An aspartate, the only one in a binding site rich in arginines, sits on a helix beside a loop of largely nonpolar residues. The site belongs to the target, a putative enzyme from Actinomycetes, and the binder is an 88-residue miniprotein. Every structure and binding outcome described here is computed, not measured.

Target sequence: MLVDGLDVARHGREVRRRVGFVFTDPAAQLVMPTAVEDVALSLRRTHRDKDVRRRAALQVLADAGLDGLGDRSVHGLSGGQRQLLALAGVLATDPSLLVADEPTTLLDLGNSRRVGDLLLGLPQQLVLVTHDLELAARCDRALLVTDGRVVADGAAREVVEHYRRVA

Starting binder: RRPLFDDDDAEEFLRFLQSLAARSPEARRAIERHFGGSDDPRRFDRDAVRDFLADLRARGLISDPQYERLDRLFGGADAYDDYYADDQ

In silico complex, binder last:
């Protein structure tokens, strides 16, 4: 029926962009058995020395709020921790544009806020697809898409308030 | 010519294979089909890895996002990647 996701875009240069993707279910994106190994996989092109790469991966994890969890099995992490891990791995590739597809939909409120805070605090451009209206309202601009068509476009707070009145 | 993994890439790929095989007998059989009895991952070529990852995806053993990530990291033409460029 109706797709109620808000496309929230932060626009910038696109000519030479390396795009990072964060998916709804981090299990669909994570591939290595431990957290540090999964992040290290994303660092292999920029950190060729194995020991340097591991240390960099541990720092990436710490910056994402996952310090101390590097040797933890990915399957032993909470859903919120796995989503932070997936985001950390994407950021480790040094993208200039980040696209996040429903990144908080499977998370409880506390983990949704933690992932949202990390995403919105990043310096990269962010394109966010979400049904999480509190998260959407915190962005600069929102597009309301219904049946494949943009039906509202404006300041994110205003678009979200409009959507709440007519939903 | 088919490229070979460097030593660190081979170790990371082997860790992935070992983890996958431990969780899925079907994946273990796919590993055996594509890589046989070779224990030296430095002999994996990127074409064989691409075919293997496509097979896993077709069998539903990895997701589309996992496939894209693994293919980019292990199966892609890494020497050709124009990773990023300044706007020049």
């Amino acid at each position: 029926m109706l797709v109620d996701g808000l496309d929230v875009a932060r626009h910038g240069r696109e000519v030479r962009r390396r795009v990072g993707f964060v998916f709804t279910d981090p299990a669909a994106q994570l591939v290595m058995p431990t957290a540090v190994e999964d992040v290290a996989l994303s660092l292999r092109r920029t950190h060729r020395d194995k020991d340097v790469r591991r240390r960099a991966a541990l720092q990436v994890l710490a910056d994402a709020g996952l310090d101390g969890l590097g040797d933890r099995s990915v399957h032993g992490l909470s859903g919120g921790q796995r989503q932070l891990l997936a985001l950390a791995g994407v950021l480790a590739t040094d993208p200039s544009l980040l696209v996040a597809d429903e990144p908080t939909t499977l998370l409880d409120l506390g983990n949704s806020r933690r992932v949202g805070d990390l995403l919105l605090g990043l310096p990269q451009q962010l394109v966010l697809v979400t049904h999480d209206l509190e998260l959407a309202a915190r962005c600069d601009r929102a597009l309301l898409v219904t049946d494949g068509r943009v039906v509202a476009d404006g300041a994110a707070r205003e678009v979200v308030e409009h959507y709440r009145r007519v939903a | 010519r088919r490229p070979l993994f460097d030593d660190d890439d081979a170790e990371e790929f082997l860790r992935f294979l070992q983890s996958l095989a431990a969780r899925s007998p079907e994946a273990r059989r796919a590993i055996e089909r594509h890589f046989g009895g070779s224990d030296d991952p430095r002999r994996f070529d990127r074409d064989a890895v691409r075919d293997f990852l496509a097979d896993l995806r077709a069998r539903g053993l990895i997701s589309d996002p996992q496939y894209e990530r693994l293919d980019r990291l292990f199966g892609g033409a890494d020497a050709y990647d124009d990773y990023y460029a300044d706007d020049q």

That aspartate is the target's D38. The binder's fourth helix faces it and the nearby stretch from A27 to V31, while the first helix meets target P33, E37, L41, R44, K50 and R53. Each mutant is made from the best design so far, called the template, and compared with it.

## Y83W

Is the Y83W mutant predicted to bind more tightly or more loosely than the template? Neither; it binds about as well in the prediction. Binder Y83 lies in the tail loop without lasting target contact, and the larger tryptophan only grazes target R48. The pose shifts and some contacts with target R44 disappear, with no net effect.

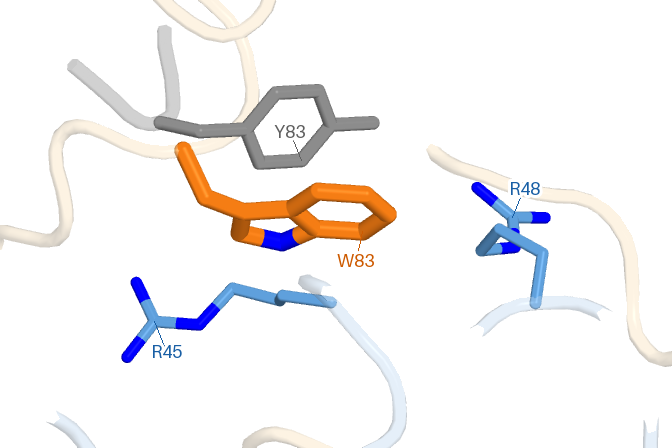
Y83W near target R45 and R48, with the old binder overlaid on the new pose, the old side chain gray, the new one orange and target residues blue. These views use one predicted model apiece and draw its polar contacts as dashes; some don't hold up in repeat predictions, and the text doesn't count them.

## Y83L

What is the predicted effect of Y83L on binding? It is neutral. Leucine, like the tyrosine it replaces, finds no regular partner on the target, which suggests that this tail position contributes little. Y83 stays.

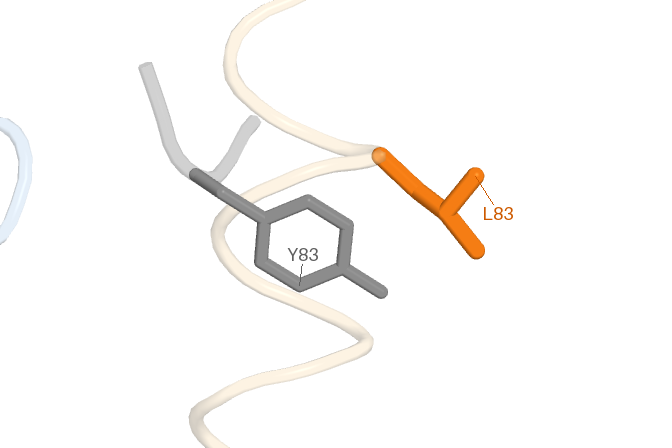
Y83L, with the old binder overlaid on the new pose and no target residue close enough to draw.

## Q66F

How does Q66F compare with the template in predicted affinity? It falls far short. Binder Q66, on the fourth helix, hydrogen-bonds to the backbone of target A27, A28 and L30 and rests against A28, Q29 and V31. A phenyl ring cannot replace the amide's hydrogen bonds, which probably explains why the mutant cannot be placed reliably on the target.

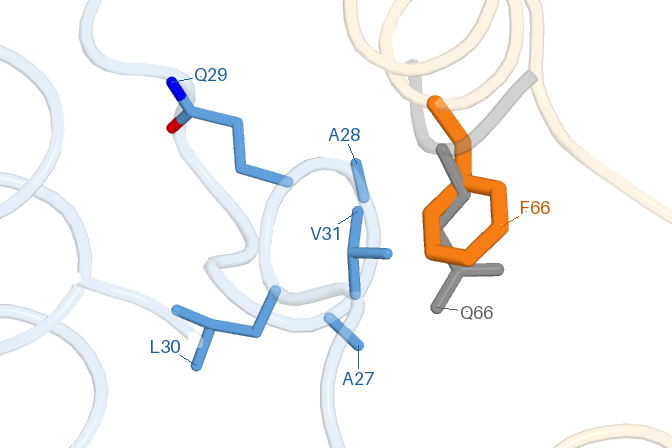
Q66F with target A27, A28, Q29, L30 and V31.

## R15K/Y84I

Does R15K/Y84I favour or disfavour predicted binding? It disfavours it. On the binder's first helix, K15 keeps the salt bridge that R15 makes with target E37. In the tail, I84 loses the tyrosine's faint contact with target R16. The pose shifts and binder L73 loses a backbone hydrogen bond to target R44, but neither substitution can be singled out as the cause.

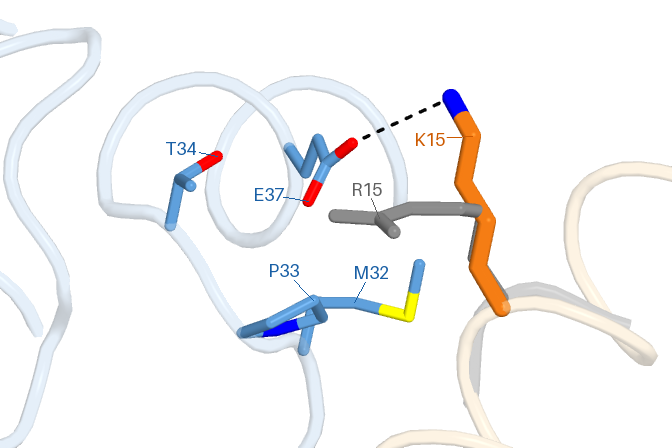
R15K with target M32, P33, T34 and E37.

## R15T

Does R15T lose or gain predicted affinity? It does neither. Threonine gives up the salt bridge to target E37 and settles against M32 and P33 instead, while binder F16 loses its packing with target V31. The salt bridge seems dispensable, perhaps because the new nonpolar contact compensates. The template keeps R15.

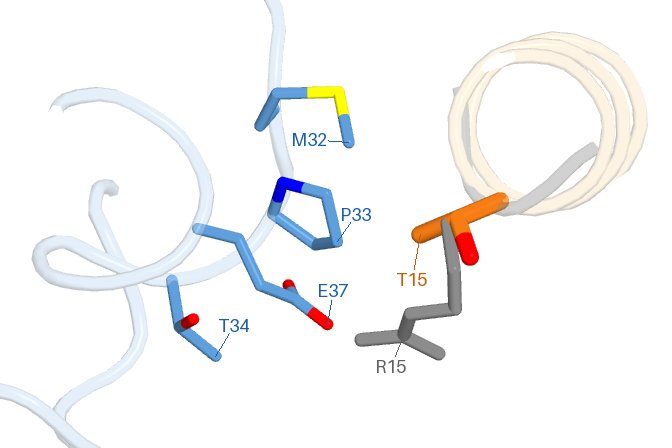
R15T with target M32, P33, T34 and E37.

## F16H/R69A

In which direction does F16H/R69A move predicted binding? Sharply downward, leaving no dependable pose. In the template, binder F16 lies against target V31. Binder R69, on the fourth helix, forms a salt bridge with target D38 and hydrogen-bonds to S42 and the backbone of Q29 and D38. Alanine can supply none of this, and histidine is a more polar neighbour for valine, so both substitutions may contribute.

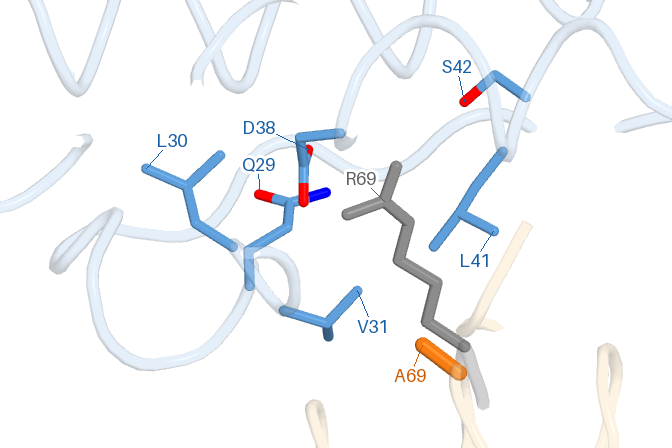
R69A with target Q29, L30, V31, D38, L41 and S42.

## E12D

Is E12D expected to bind more tightly or more loosely than the template? More tightly. Binder E12, on the first helix, touches target L41 and forms a salt bridge with R53. The shorter aspartate keeps the first contact and loses the second. The pose shifts, moving binder R72 away from the like-charged target R18, but other mutants do that without benefit, so the contacts leave the gain unexplained. E12D becomes the template.

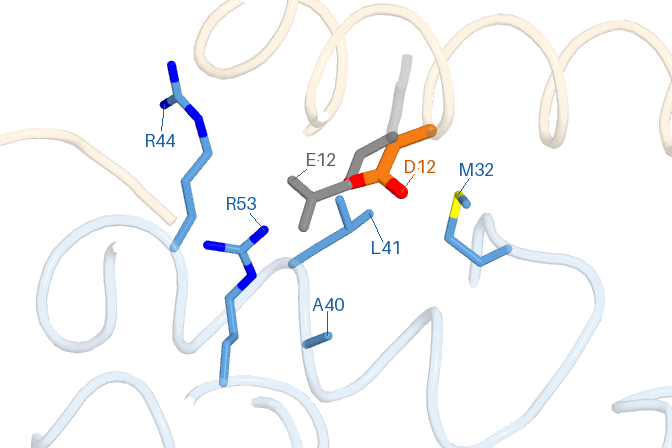
E12D with target M32, A40, L41, R44 and R53.

## F16M/L70I

What does F16M/L70I do to predicted binding? It weakens it. Binder M16 brushes target V31 and M32, as F16 does in this template, and I70 sits against V31, as L70 does. A flexible methionine or a beta-branched isoleucine within a helix might fit the binder less well, but the unchanged contacts offer no explanation.

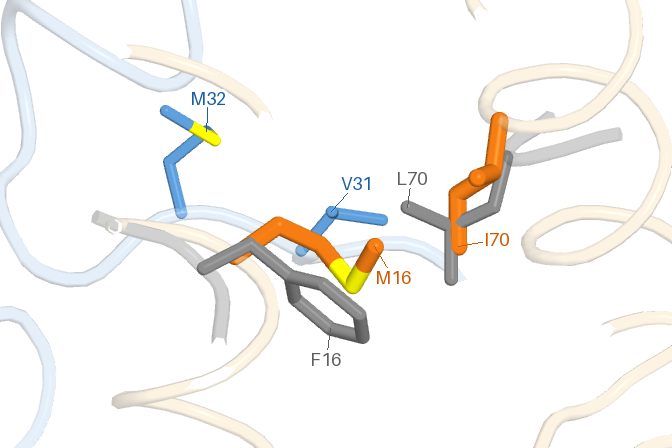
F16M/L70I with target V31 and M32.

## A85E

How does the expected affinity of A85E compare with the template's? It matches closely. Neither alanine nor glutamate at this tail position holds on to the target. An added negative charge seems to achieve little without a partner, even near an arginine-rich surface.

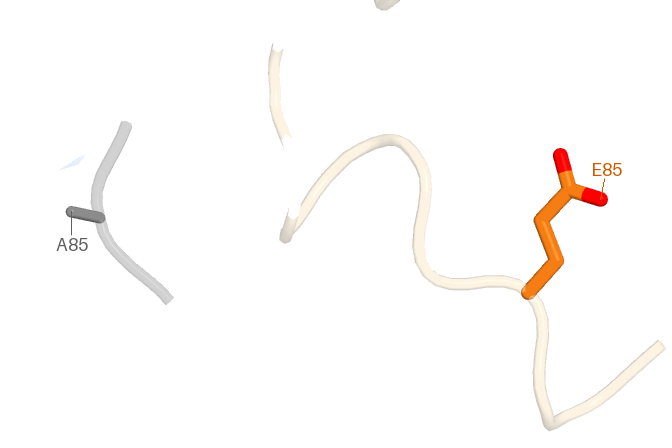
A85E, with the old binder overlaid on the new pose and no target residue within drawing range.

## A85Y

Does the prediction favour or disfavour A85Y? Neither, it seems. The large aromatic ring makes no lasting target contact, just like the alanine. Position 85 appears indifferent to both bulk and charge, and A85 remains.

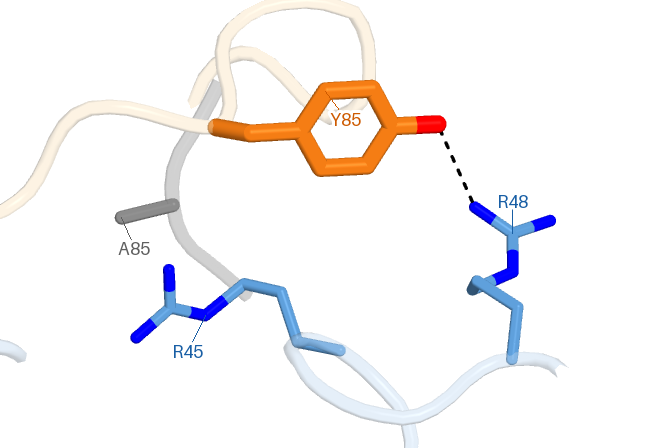
A85Y near target R45 and R48, with the old binder overlaid on the new pose.

## Q66F/R69Q

Is Q66F/R69Q predicted to lose or gain affinity? It loses a great deal. Binder F66 still lies against target A28, Q29 and V31, but the glutamine's hydrogen bonds are gone. Q69 only skims target F23, Q29 and V31, forfeiting the arginine's bonds to Q29, D38 and S42. The pose shifts, and binder S63 lets go of target A28. Packing alone apparently cannot replace this polar network, though Q66F is very damaging even by itself.

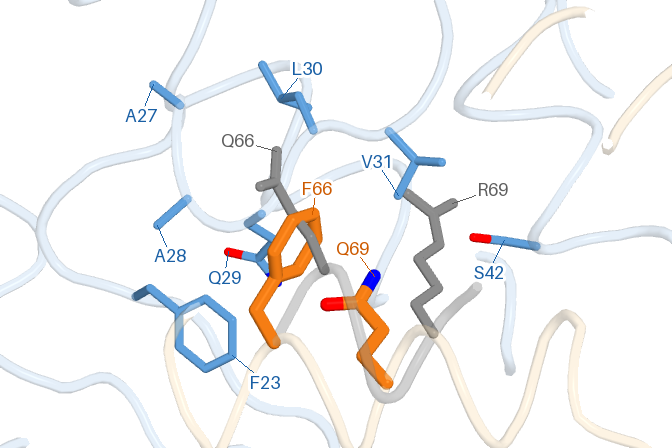
Q66F/R69Q with target F23, A27, A28, Q29, L30, V31 and S42.

## R23K/R69E

Which way does computed binding move with R23K/R69E? Downward. In this template, binder R23 on the first helix leans on target H75 and hydrogen-bonds to it; lysine does neither. E69 also loses contact with the target, plausibly because it brings a negative charge toward D38 where arginine offers a positive one. The loss cannot be divided between the substitutions.

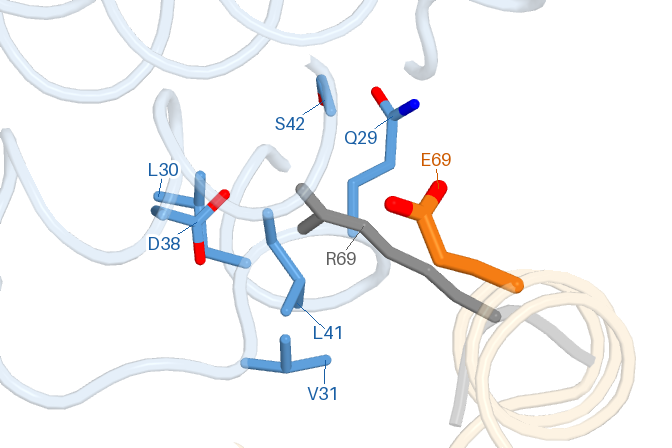
R69E with target Q29, L30, V31, D38, L41 and S42.

## Q66Y/R69D

Should Q66Y/R69D bind more tightly or more loosely, according to the prediction? Far more loosely, and no trustworthy pose emerges. Tyrosine puts another bulky ring where binder Q66 bonds to the target backbone, and aspartate reverses the charge facing target D38. Its hydroxyl notwithstanding, tyrosine is probably a poor stand-in for the slender amide, although it is not tested alone.

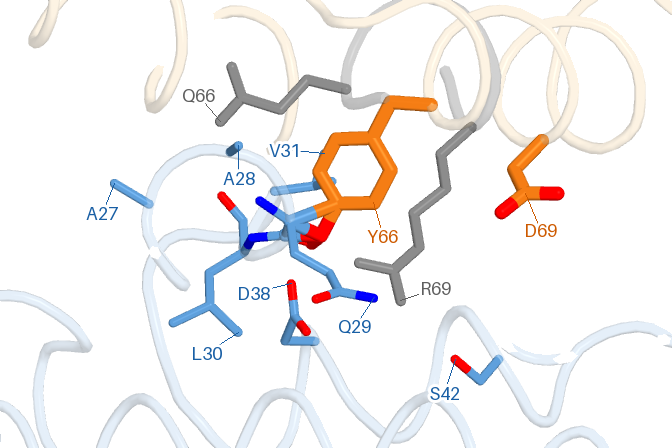
Q66Y/R69D with target A27, A28, Q29, L30, V31, D38 and S42.

## P65G/Y84I

What effect is P65G/Y84I expected to have on binding? An unfavourable one. Binder P65, early in the fourth helix, nestles against target F23 and Q29, whereas glycine only just reaches A28. I84 grazes target R18, where Y84 has no regular contact in this template, and the pose shifts. Losing proline's packing and rigidity is a plausible cause, but Y84I also appears in an earlier weakened mutant and may share responsibility.

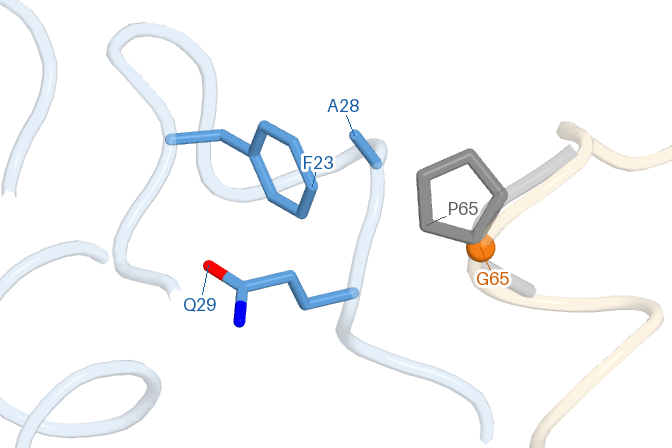
P65G with target F23, A28 and Q29.

## D8E/D87A

How does D8E/D87A measure up to the template in predicted affinity? It is about level. On the first helix, E8 keeps the aspartate's contact with target K50 and salt bridge with R53. It also reaches R44, which binder D9 stops resting against as the pose shifts. A87 drops a faint tail contact with target R17. Either acid seems to serve at position 8, and the template is unchanged.

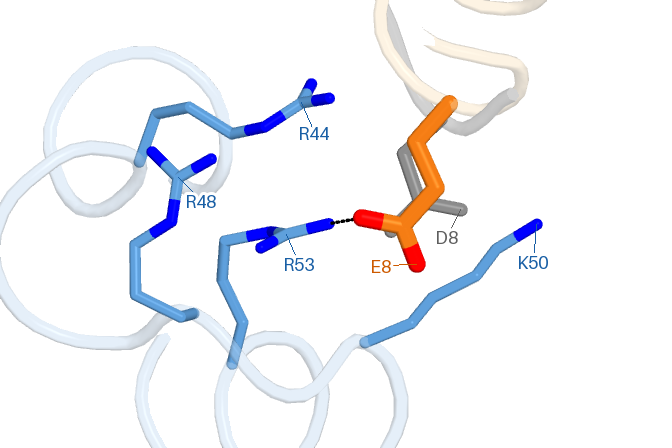
D8E with target R44, R48, K50 and R53.

## L73N/D87A

Does L73N/D87A favour or disfavour modelled binding? It favours it. Binder L73, on the fourth helix, contacts target L41. Asparagine keeps that contact and also lies against R44 and hydrogen-bonds to it, while binder D12 leaves L41. A87 again loses the slight contact with target R17. An amide suits this border between nonpolar and charged residues, making L73N the likelier contributor, though it is not isolated. Both substitutions enter the template.

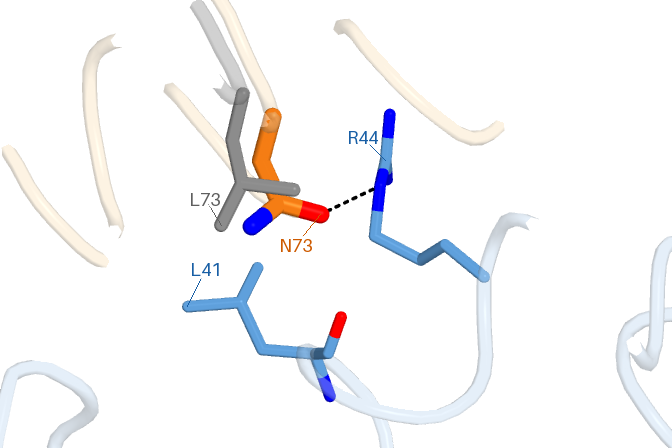
L73N with target L41 and R44.

## D9E/D39K

Does D9E/D39K lose or gain computed affinity? It gains. Binder D9, on the first helix, forms a salt bridge with target R44, which E9 merely brushes. Binder D8 takes up a salt bridge with R44, R15 settles onto target P33, and N73 loses its hydrogen bond to R44. Position 39, in a binder loop, stays clear of the target with either residue. These exchanges do not clearly explain the gain or show which substitution produces it. Both are carried forward.

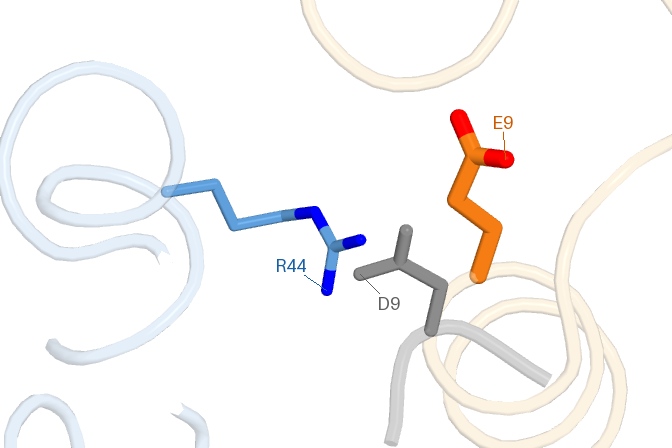
D9E with target R44.

## E9R

In which direction does E9R shift predicted binding? In neither. Binder R9 lies against target R44, which the glutamate hardly reaches, and so brings like charges together. Added packing may offset the repulsion, and neighbouring binder acids may soften it. The template keeps E9.

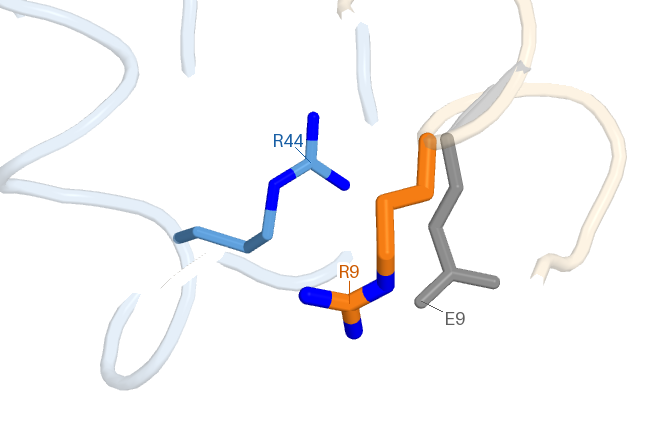
E9R with target R44.

## The resulting design

The best design overall carries D9E/E12D/D39K/L73N/D87A. Its interface is modelled with confidence, and it is predicted to bind far better than the starting binder.

Final binder: RRPLFDDDEAEDFLRFLQSLAARSPEARRAIERHFGGSKDPRRFDRDAVRDFLADLRARGLISDPQYERLDRNFGGADAYDDYYADAQ

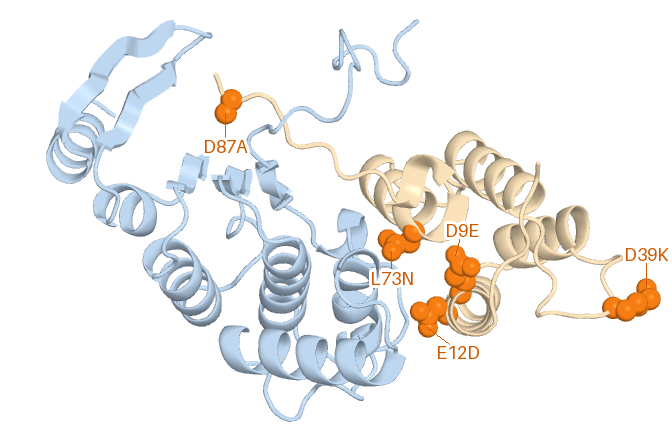
The whole final complex, with the target pale blue, the binder pale orange and side chains that differ from the start shown as orange spheres.

## What this target wants

The predictions favour a fourth helix that reaches the target's backbone with polar side chains. Binder Q66 is the clearest case: its amide bonds to target A27 and L30, and every mutant with an aromatic ring there fares far worse. Binder R69 supplies a long, positive side chain for target D38 and S42. Every mutant replacing it loses predicted affinity, although each also carries another substitution.

Around these, the predictions favour keeping binder P65 against target F23, L70 against V31, F74 against L41 and R23 against H75, with F16 retained nearby. That evidence comes from paired substitutions or, for F74, contacts alone. A small amide at position 73 appears to suit the edge between target L41 and R44.

On the first helix, the favoured design offers acids to the target's basic patch: D8 pairs with R44 and R53, E11 with K50, and D12 with R44. The shorter acid is preferred at position 12, while positions 9 and 15 tolerate changes in charge. In the tail, substitutions at 83 and 85 bring nothing, but Y84, which contacts target R16 and R18 in the final model, is safer kept. Above all, the predictions argue against aromatic bulk at 66 and against removing or reversing the charge at 69.